# Mutating a minibinder against bacterial glutaredoxin

Target, a bacterial glutaredoxin: MSEIQQVIQETVEGNRVVLFMKGSKTFPQCGFSARAVEILKRCGTEFKDVNVLTDPQLRQGIKDFSNWPTIPQIYVDGKFIGGSDILIEMYESGELQRLLTP

Starting binder, a 93-residue minibinder: GKEEALALLRYYLEEYADDLKEFLDFLREEEKRKGIVYSVDQKIRLAFEYFVDLVDDPAIDRFPLESDDNREEAYAVVREFLEDRFPEYLEEQ

Here is the predicted structure of the unmutated complex.
């Protein structure tokens, strides 16, 4: 496991909900990332945001880690859930809200 | 403006058509691996999300989220392109 893969693993294991995104939850820098933040806030969940724009190795690393080629990426309980579009679908169906209930 | 963003979107779709095909191939492999079927609408939205990340141009990134109308117009442009260029990937099962 590469050094960046280990950092990602530790992050998703150390925080129940993690959002790898472009920008931060306060200042999203991509519309898809902003949408993911909005959805998670509507669910009332606390989450750790990780800005992939600060480190190209992290940006590519998270795609390799999940075997999923887009940003943002949402992790819940150490598991990759999806990107912005999948998160929106889960929210509209109620599935996301059920997942985020302890 | 809107017309400029849509023209740029069409330009990039042509430039990155091969990458979009590779992404659609990726989705087919995901369907096999997970035992799932992506709907046509899901494939288009996922392809658009992939495309925006790949192109990495603020003009393309910001336009679809400035309004619901812009988002729907962007999706319609992407849908039209993919249906014309890669129709075999957009068949419902």

The target site includes a hydrophobic stretch (W68, P69, T70, I71), a basic cluster (K22, R59, K63), the area around C30, G31 and F32, and a helix bearing S84, D85, I86 and E89. The binder meets it mainly with helix 2, flanked by helices 1 and 3.

No binder here has been made or tested; all structures and binding effects are predictions. Each mutant is built on the best design so far and compared with it, and its mutations carry forward only if it takes over.

## 1. R45→K

Is the R45→K mutant's predicted binding stronger or weaker?

Neither; it is about equal, and the starting design stays. In binder helix 2, R45 rests against target D85, while lysine only grazes it. The positive charge remains, and the closer contact seems to add little.

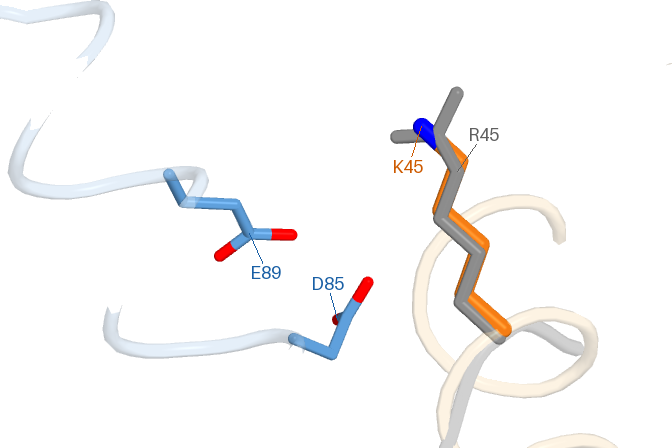
R45→K near target D85 and E89, with the old side chain gray, the new one orange and target residues blue. Here and below, any dashes link polar atoms that lie close in one sampled model; the text follows the consensus of the predictions, so the two can differ.

## 2. E49→R

Should we expect E49→R to bind worse than the best design so far?

Yes, far worse, and the complex cannot be modelled reliably. E49, in binder helix 2, touches target F32, T70 and S84 and hydrogen-bonds to the backbone of S84 and D85. Backbone NH groups at the start of a helix welcome a carboxylate, which arginine probably cannot replace.

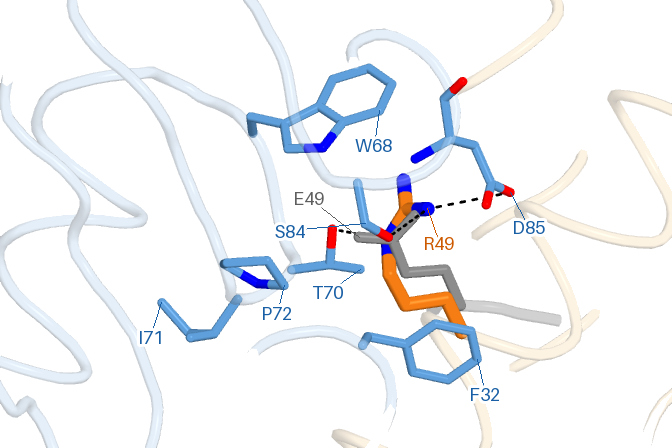
E49→R amid target F32, T70, S84 and D85.

## 3. F23→H, E49→T, D53→S

Is predicted binding diminished by F23→H, E49→T and D53→S together?

Yes, greatly, and the binder's placement becomes uncertain. F23, in helix 1, ordinarily touches target P69, and D53, in helix 2, forms salt bridges with target K22, R59 and K63. Removing the charges of E49 and D53 is a plausible cause, but the effects cannot be separated.

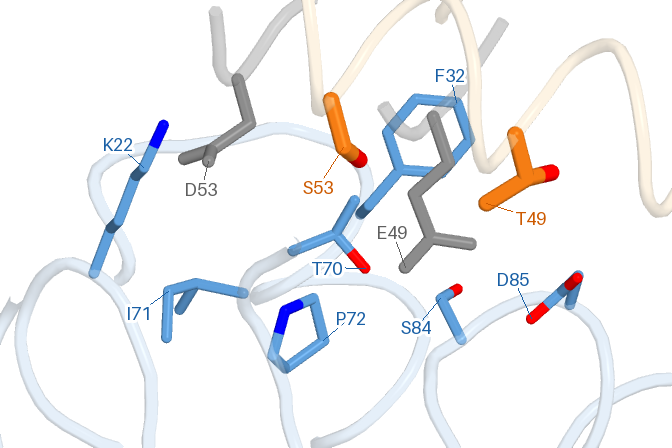
E49→T and D53→S near target K22, F32, T70 and S84.

## 4. F26→I, Y50→A, D56→A

Do F26→I, Y50→A and D56→A hurt predicted binding?

Yes, badly, leaving no trustworthy model of the complex. Binder F26 (helix 1) normally covers target W68 and P69, Y50 (helix 2) covers P69 and T70, and the loop residue D56 pairs with target K22 and R59. Lost aromatic surface and lost charge may both matter.

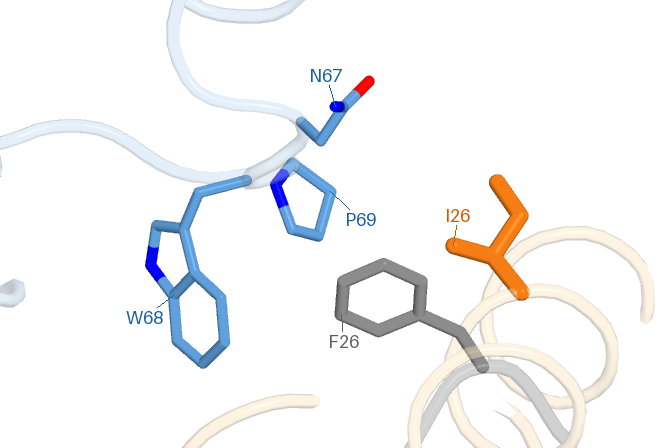
F26→I beside target N67, W68 and P69.

## 5. D61→E

Would D61→E be expected to tighten or loosen the grip on the target?

Neither, likely, so it is not kept. This residue in binder helix 3 still touches target C30 and hydrogen-bonds to the G31 backbone. The longer glutamate adds a salt bridge to target K22, with no evident benefit.

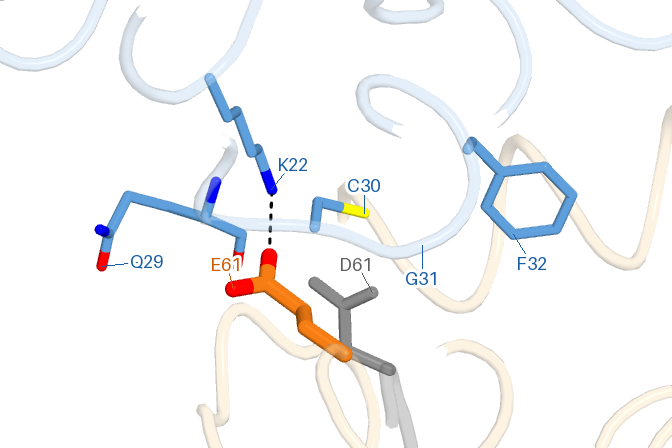
D61→E near target K22, C30 and G31.

## 6. D53→E

Which word fits the D53→E mutant's predicted binding, stronger or weaker?

Stronger, and it becomes the best design so far. Glutamate keeps the salt bridges to target K22, R59 and K63, and its extra methylene apparently lets it settle against K63 and I71 too. Other pairings shift: binder R45 bridges to target D85, and binder D61 replaces D56 as a partner of target K22.

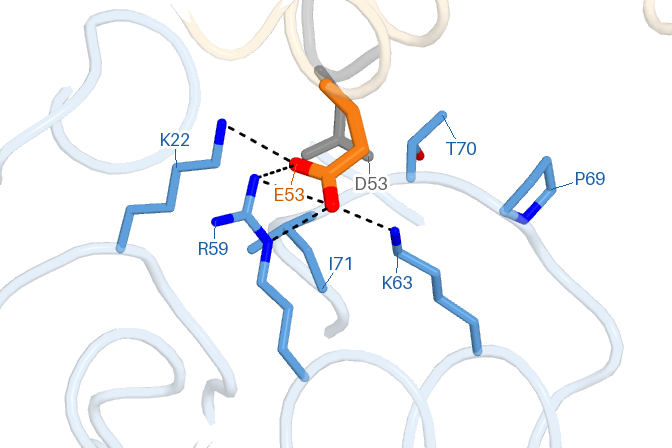
D53→E among target K22, R59, K63 and I71.

## 7. Y50→R, E53→D, L65→R

Should a mutant with Y50→R, E53→D and L65→R bind worse than the best design so far?

Yes, it is predicted to bind worse. Binder R50 and R65 (helix 3) keep their predecessors' contacts and add hydrogen bonds to the target backbone at P69 and P28, respectively. However, R50 brings positive charge near target K63, and D53 gives up the close fit against K63 and I71. Either could offset the new bonds.

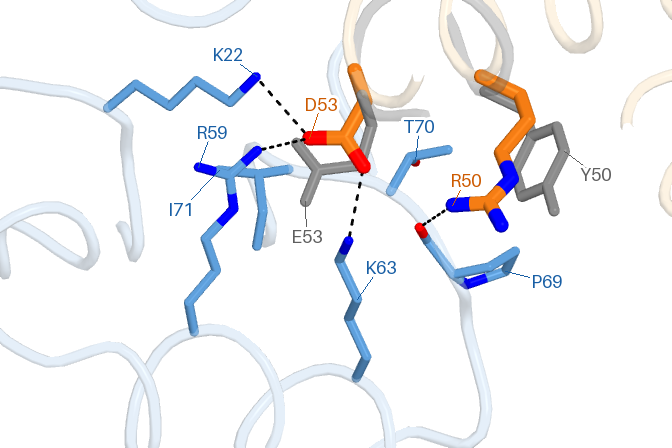
E53→D and Y50→R near target K63, P69, T70 and I71.

## 8. L27→F, E49→K, E53→Q

Is expected binding diminished in the L27→F, E49→K, E53→Q mutant?

Yes, severely, and no dependable binding arrangement emerges. L27, in binder helix 1, only brushes target W68 beforehand. The likelier culprits are the positive charge at 49, echoing mutant 2, and the neutralized E53 facing the target's basic cluster.

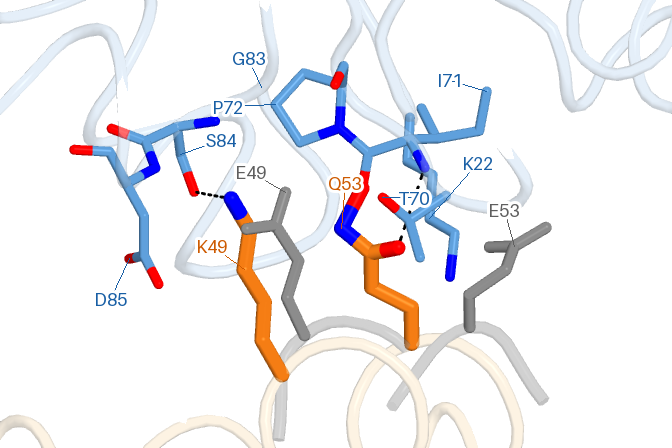
E53→Q and E49→K near target K22, T70, I71 and S84.

## 9. D25→E, R45→K, P64→L

Does combining D25→E, R45→K and P64→L hurt predicted binding?

No, it helps, and all three carry forward in the new best design so far. Binder position 25, in helix 1, has no lasting target contact either way. K45 stays against target D85 but loses arginine's salt bridges to D85 and E89. L64, replacing a proline in helix 3, just grazes target G31 and F32. Elsewhere, binder L27 settles onto target W68 and L46 shifts from target D85 to I86. Better hydrophobic packing may be responsible, but no single mutation can be credited.

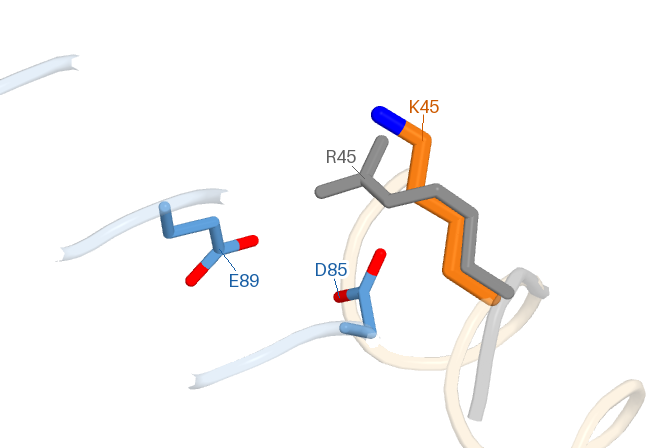
R45→K beside target D85 and E89.

## 10. Q42→L

Would Q42→L tighten or loosen the modelled grip?

Tighten it, making this the best design so far. In binder helix 2, Q42 hydrogen-bonds to target E89, whereas leucine lies against both D85 and E89. Even acidic residues have nonpolar stems, and covering them seems worth more than the hydrogen bond and some helix 3 contacts lost at target C30 and G31.

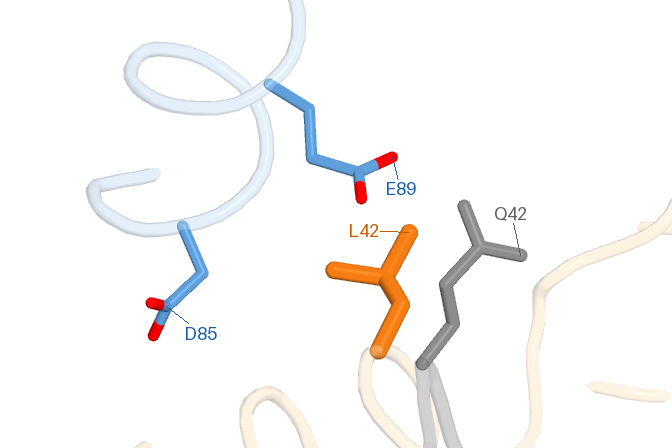
Q42→L against target D85 and E89.

## 11. K45→P, L46→Y, D56→T

With K45→P, L46→Y and D56→T, is predicted binding stronger or weaker?

Much weaker, with no reliable placement on the target. Proline may distort binder helix 2, tyrosine may crowd the spot where L46 meets target W68 and I86, and threonine cannot keep D56's salt bridge to target R59.

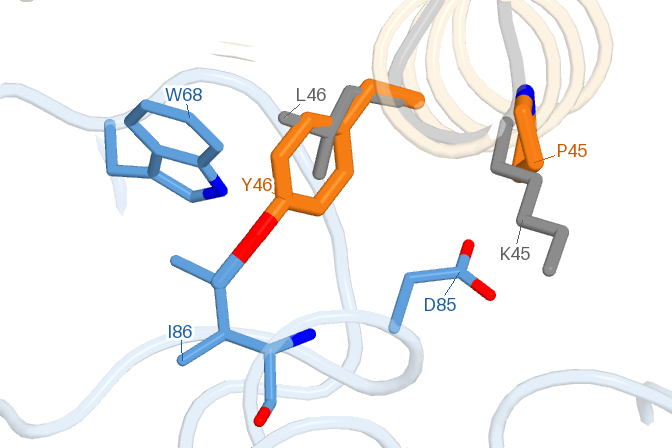
L46→Y and K45→P near target W68, D85 and I86.

## 12. L42→Q, K45→R, E53→S

Should we expect the L42→Q, K45→R, E53→S mutant to bind worse than the best design so far?

Yes, far worse. Binder Q42 regains its hydrogen bond to target E89, and R45 its salt bridge there, but the small, neutral S53 hardly reaches the basic cluster. That loss probably adds to the cost of undoing Q42→L.

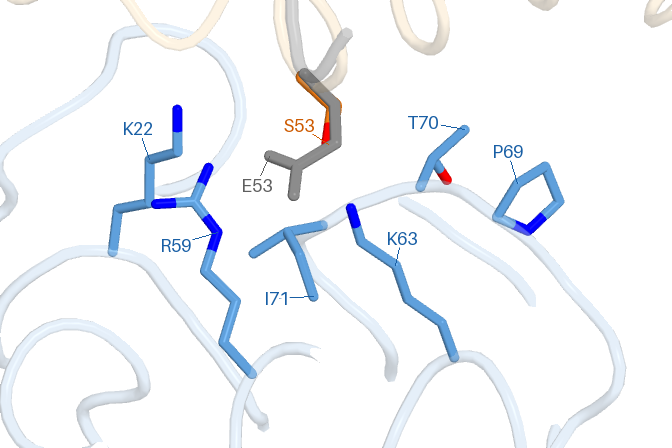
E53→S facing target K22, R59, K63 and I71.

## 13. L42→F

Is modelled binding diminished by L42→F?

Yes, it is diminished. Phenylalanine keeps leucine's contacts with target D85 and E89 and also reaches I86, so the contacts alone do not explain the decline. The rigid ring may simply fit less comfortably.

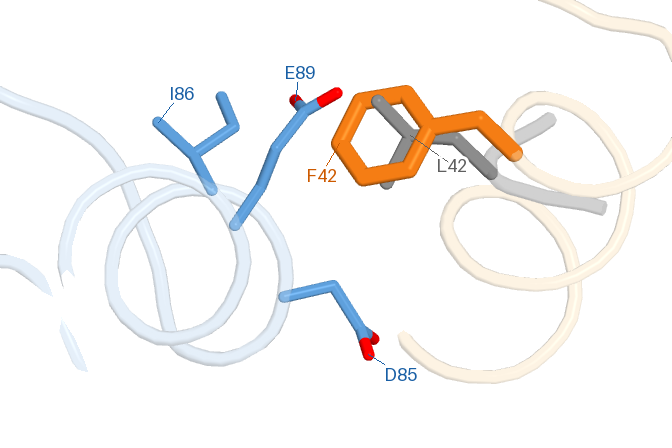
L42→F beside target D85, I86 and E89.

## 14. Y50→F, E53→D, D61→N

Do Y50→F, E53→D and D61→N hurt expected binding?

Yes, greatly. Binder F50 still covers target P69 and T70, but D53 loses the snug contact with target K63 and I71, and neutral N61 loses the salt bridge to target K22. These losses may contribute in unknown proportions.

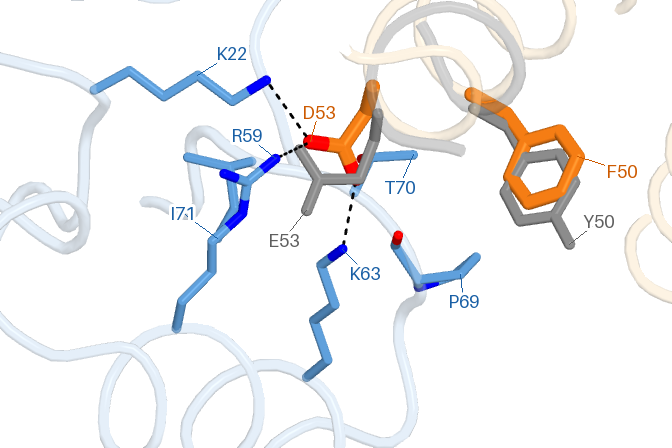
E53→D and Y50→F near target K63, P69, T70 and I71.

## 15. K45→P

Would K45→P alone tighten or loosen the predicted grip?

Loosen it greatly. Proline still touches target D85, so the contacts reveal little. Since arginine and lysine both serve here, the likely trouble is that proline lacks a backbone NH and strains binder helix 2, though losing the positive charge may also count.

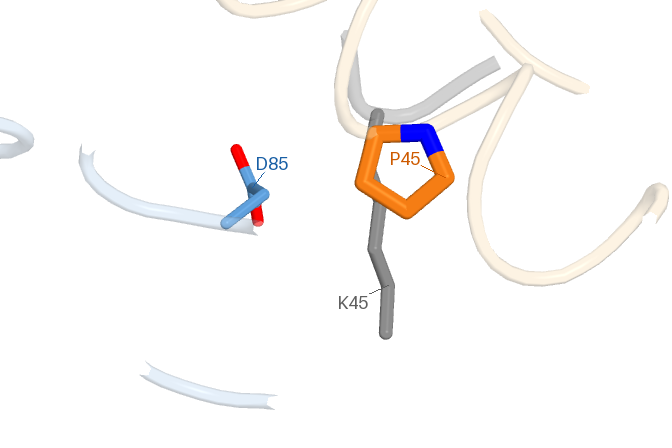
K45→P next to target D85.

## 16. E53→D

Is the E53→D mutant's predicted binding stronger or weaker?

Much weaker. Aspartate retains the salt bridges to target K22, R59 and K63 and adds a backbone hydrogen bond with R59, but no longer nestles against K63 and I71. Together with mutant 6, this suggests that reach matters as well as charge.

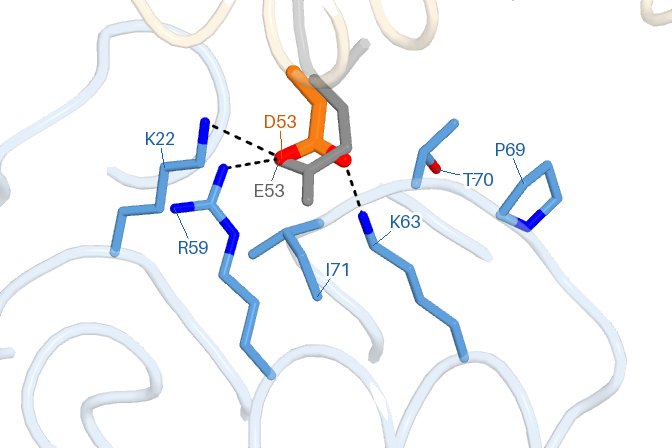
E53→D among target K22, R59, K63 and I71.

## 17. F48→L, E53→D, L65→K

Should F48→L, E53→D and L65→K together bind worse than the best design so far?

Yes, far worse by prediction. In binder helix 2, L48 keeps phenylalanine's contact with target F32, while position 65 shifts from target Q29 to G31. D53 again falls short of target I71. Because E53→D alone causes a large drop, the other mutations are hard to judge.

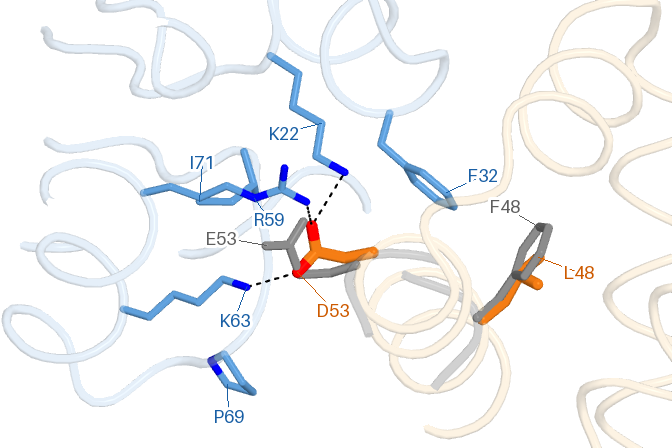
E53→D and F48→L near target K22, F32, K63 and I71.

## 18. L42→E

Is predicted binding diminished in the L42→E mutant?

Yes, diminished. Glutamate loses leucine's contact with target D85 and puts a negative charge close to target E89, where repulsion is likely.

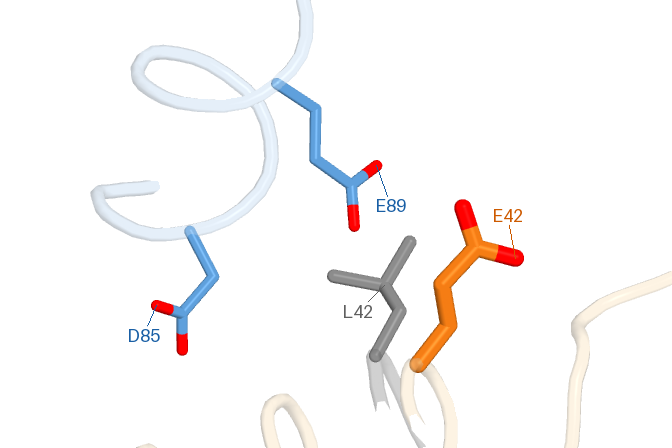
L42→E near target D85 and E89.

## 19. F26→L

Does F26→L hurt modelled binding?

Yes, it does. Leucine still touches target W68 but no longer meets P69. The broader phenylalanine ring seems needed to span both.

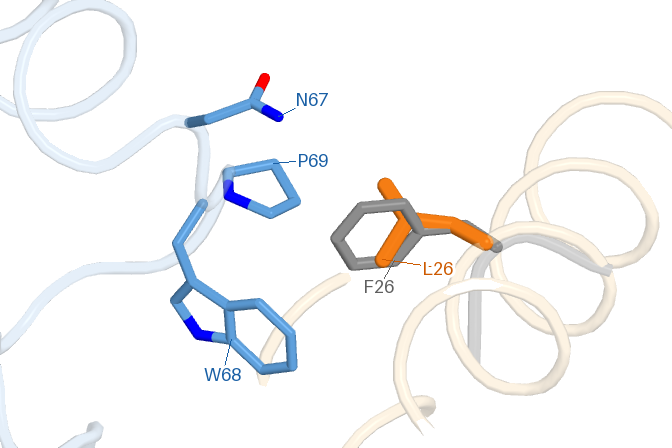
F26→L beside target W68 and P69.

## The final design

The best design overall is mutant 10, which carries D25→E, Q42→L, R45→K, D53→E and P64→L. It is predicted to bind far better than the starting design, and its interface is modelled with confidence.

Final sequence: GKEEALALLRYYLEEYADDLKEFLEFLREEEKRKGIVYSVDLKIKLAFEYFVELVDDPAIDRFLLESDDNREEAYAVVREFLEDRFPEYLEEQ

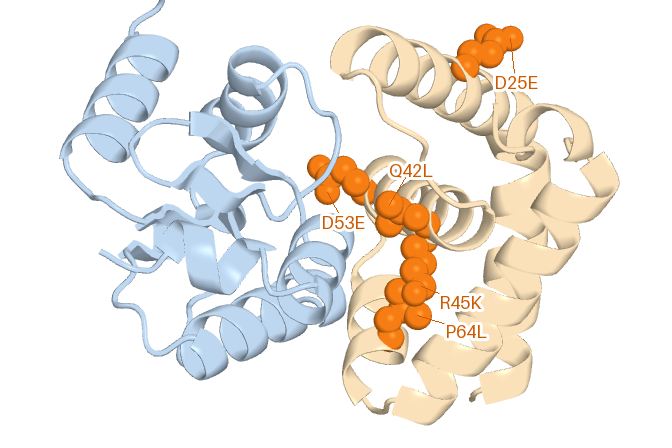
The final complex, with the target pale blue, the binder pale orange and side chains that differ from the start as orange spheres.

## What this target wants

The predictions favor an interface centered on binder helix 2, with two glutamates. E49 meets the target backbone at S84, and E53 pairs with target K22, R59 and K63 while reaching I71. Binder D56 and D61 add salt bridges to the same cluster, and glutamate does about as well at 61.

Around them, the predictions favor well-fitted hydrophobic side chains. Leucine at binder position 42 beats glutamine, phenylalanine and glutamate against target D85 and E89, and phenylalanine at 26 beats leucine across target W68 and P69. Binder F23, L27, L46 and Y50 also cover the target's hydrophobic stretch, and F48 and V52 meet target F32, though none is tested alone. Position 45 accepts lysine or arginine.

The changes to avoid, on these predictions, are a positive charge at binder position 49, a shorter side chain at 53, proline at 45, and an acid or a bulky ring at 42.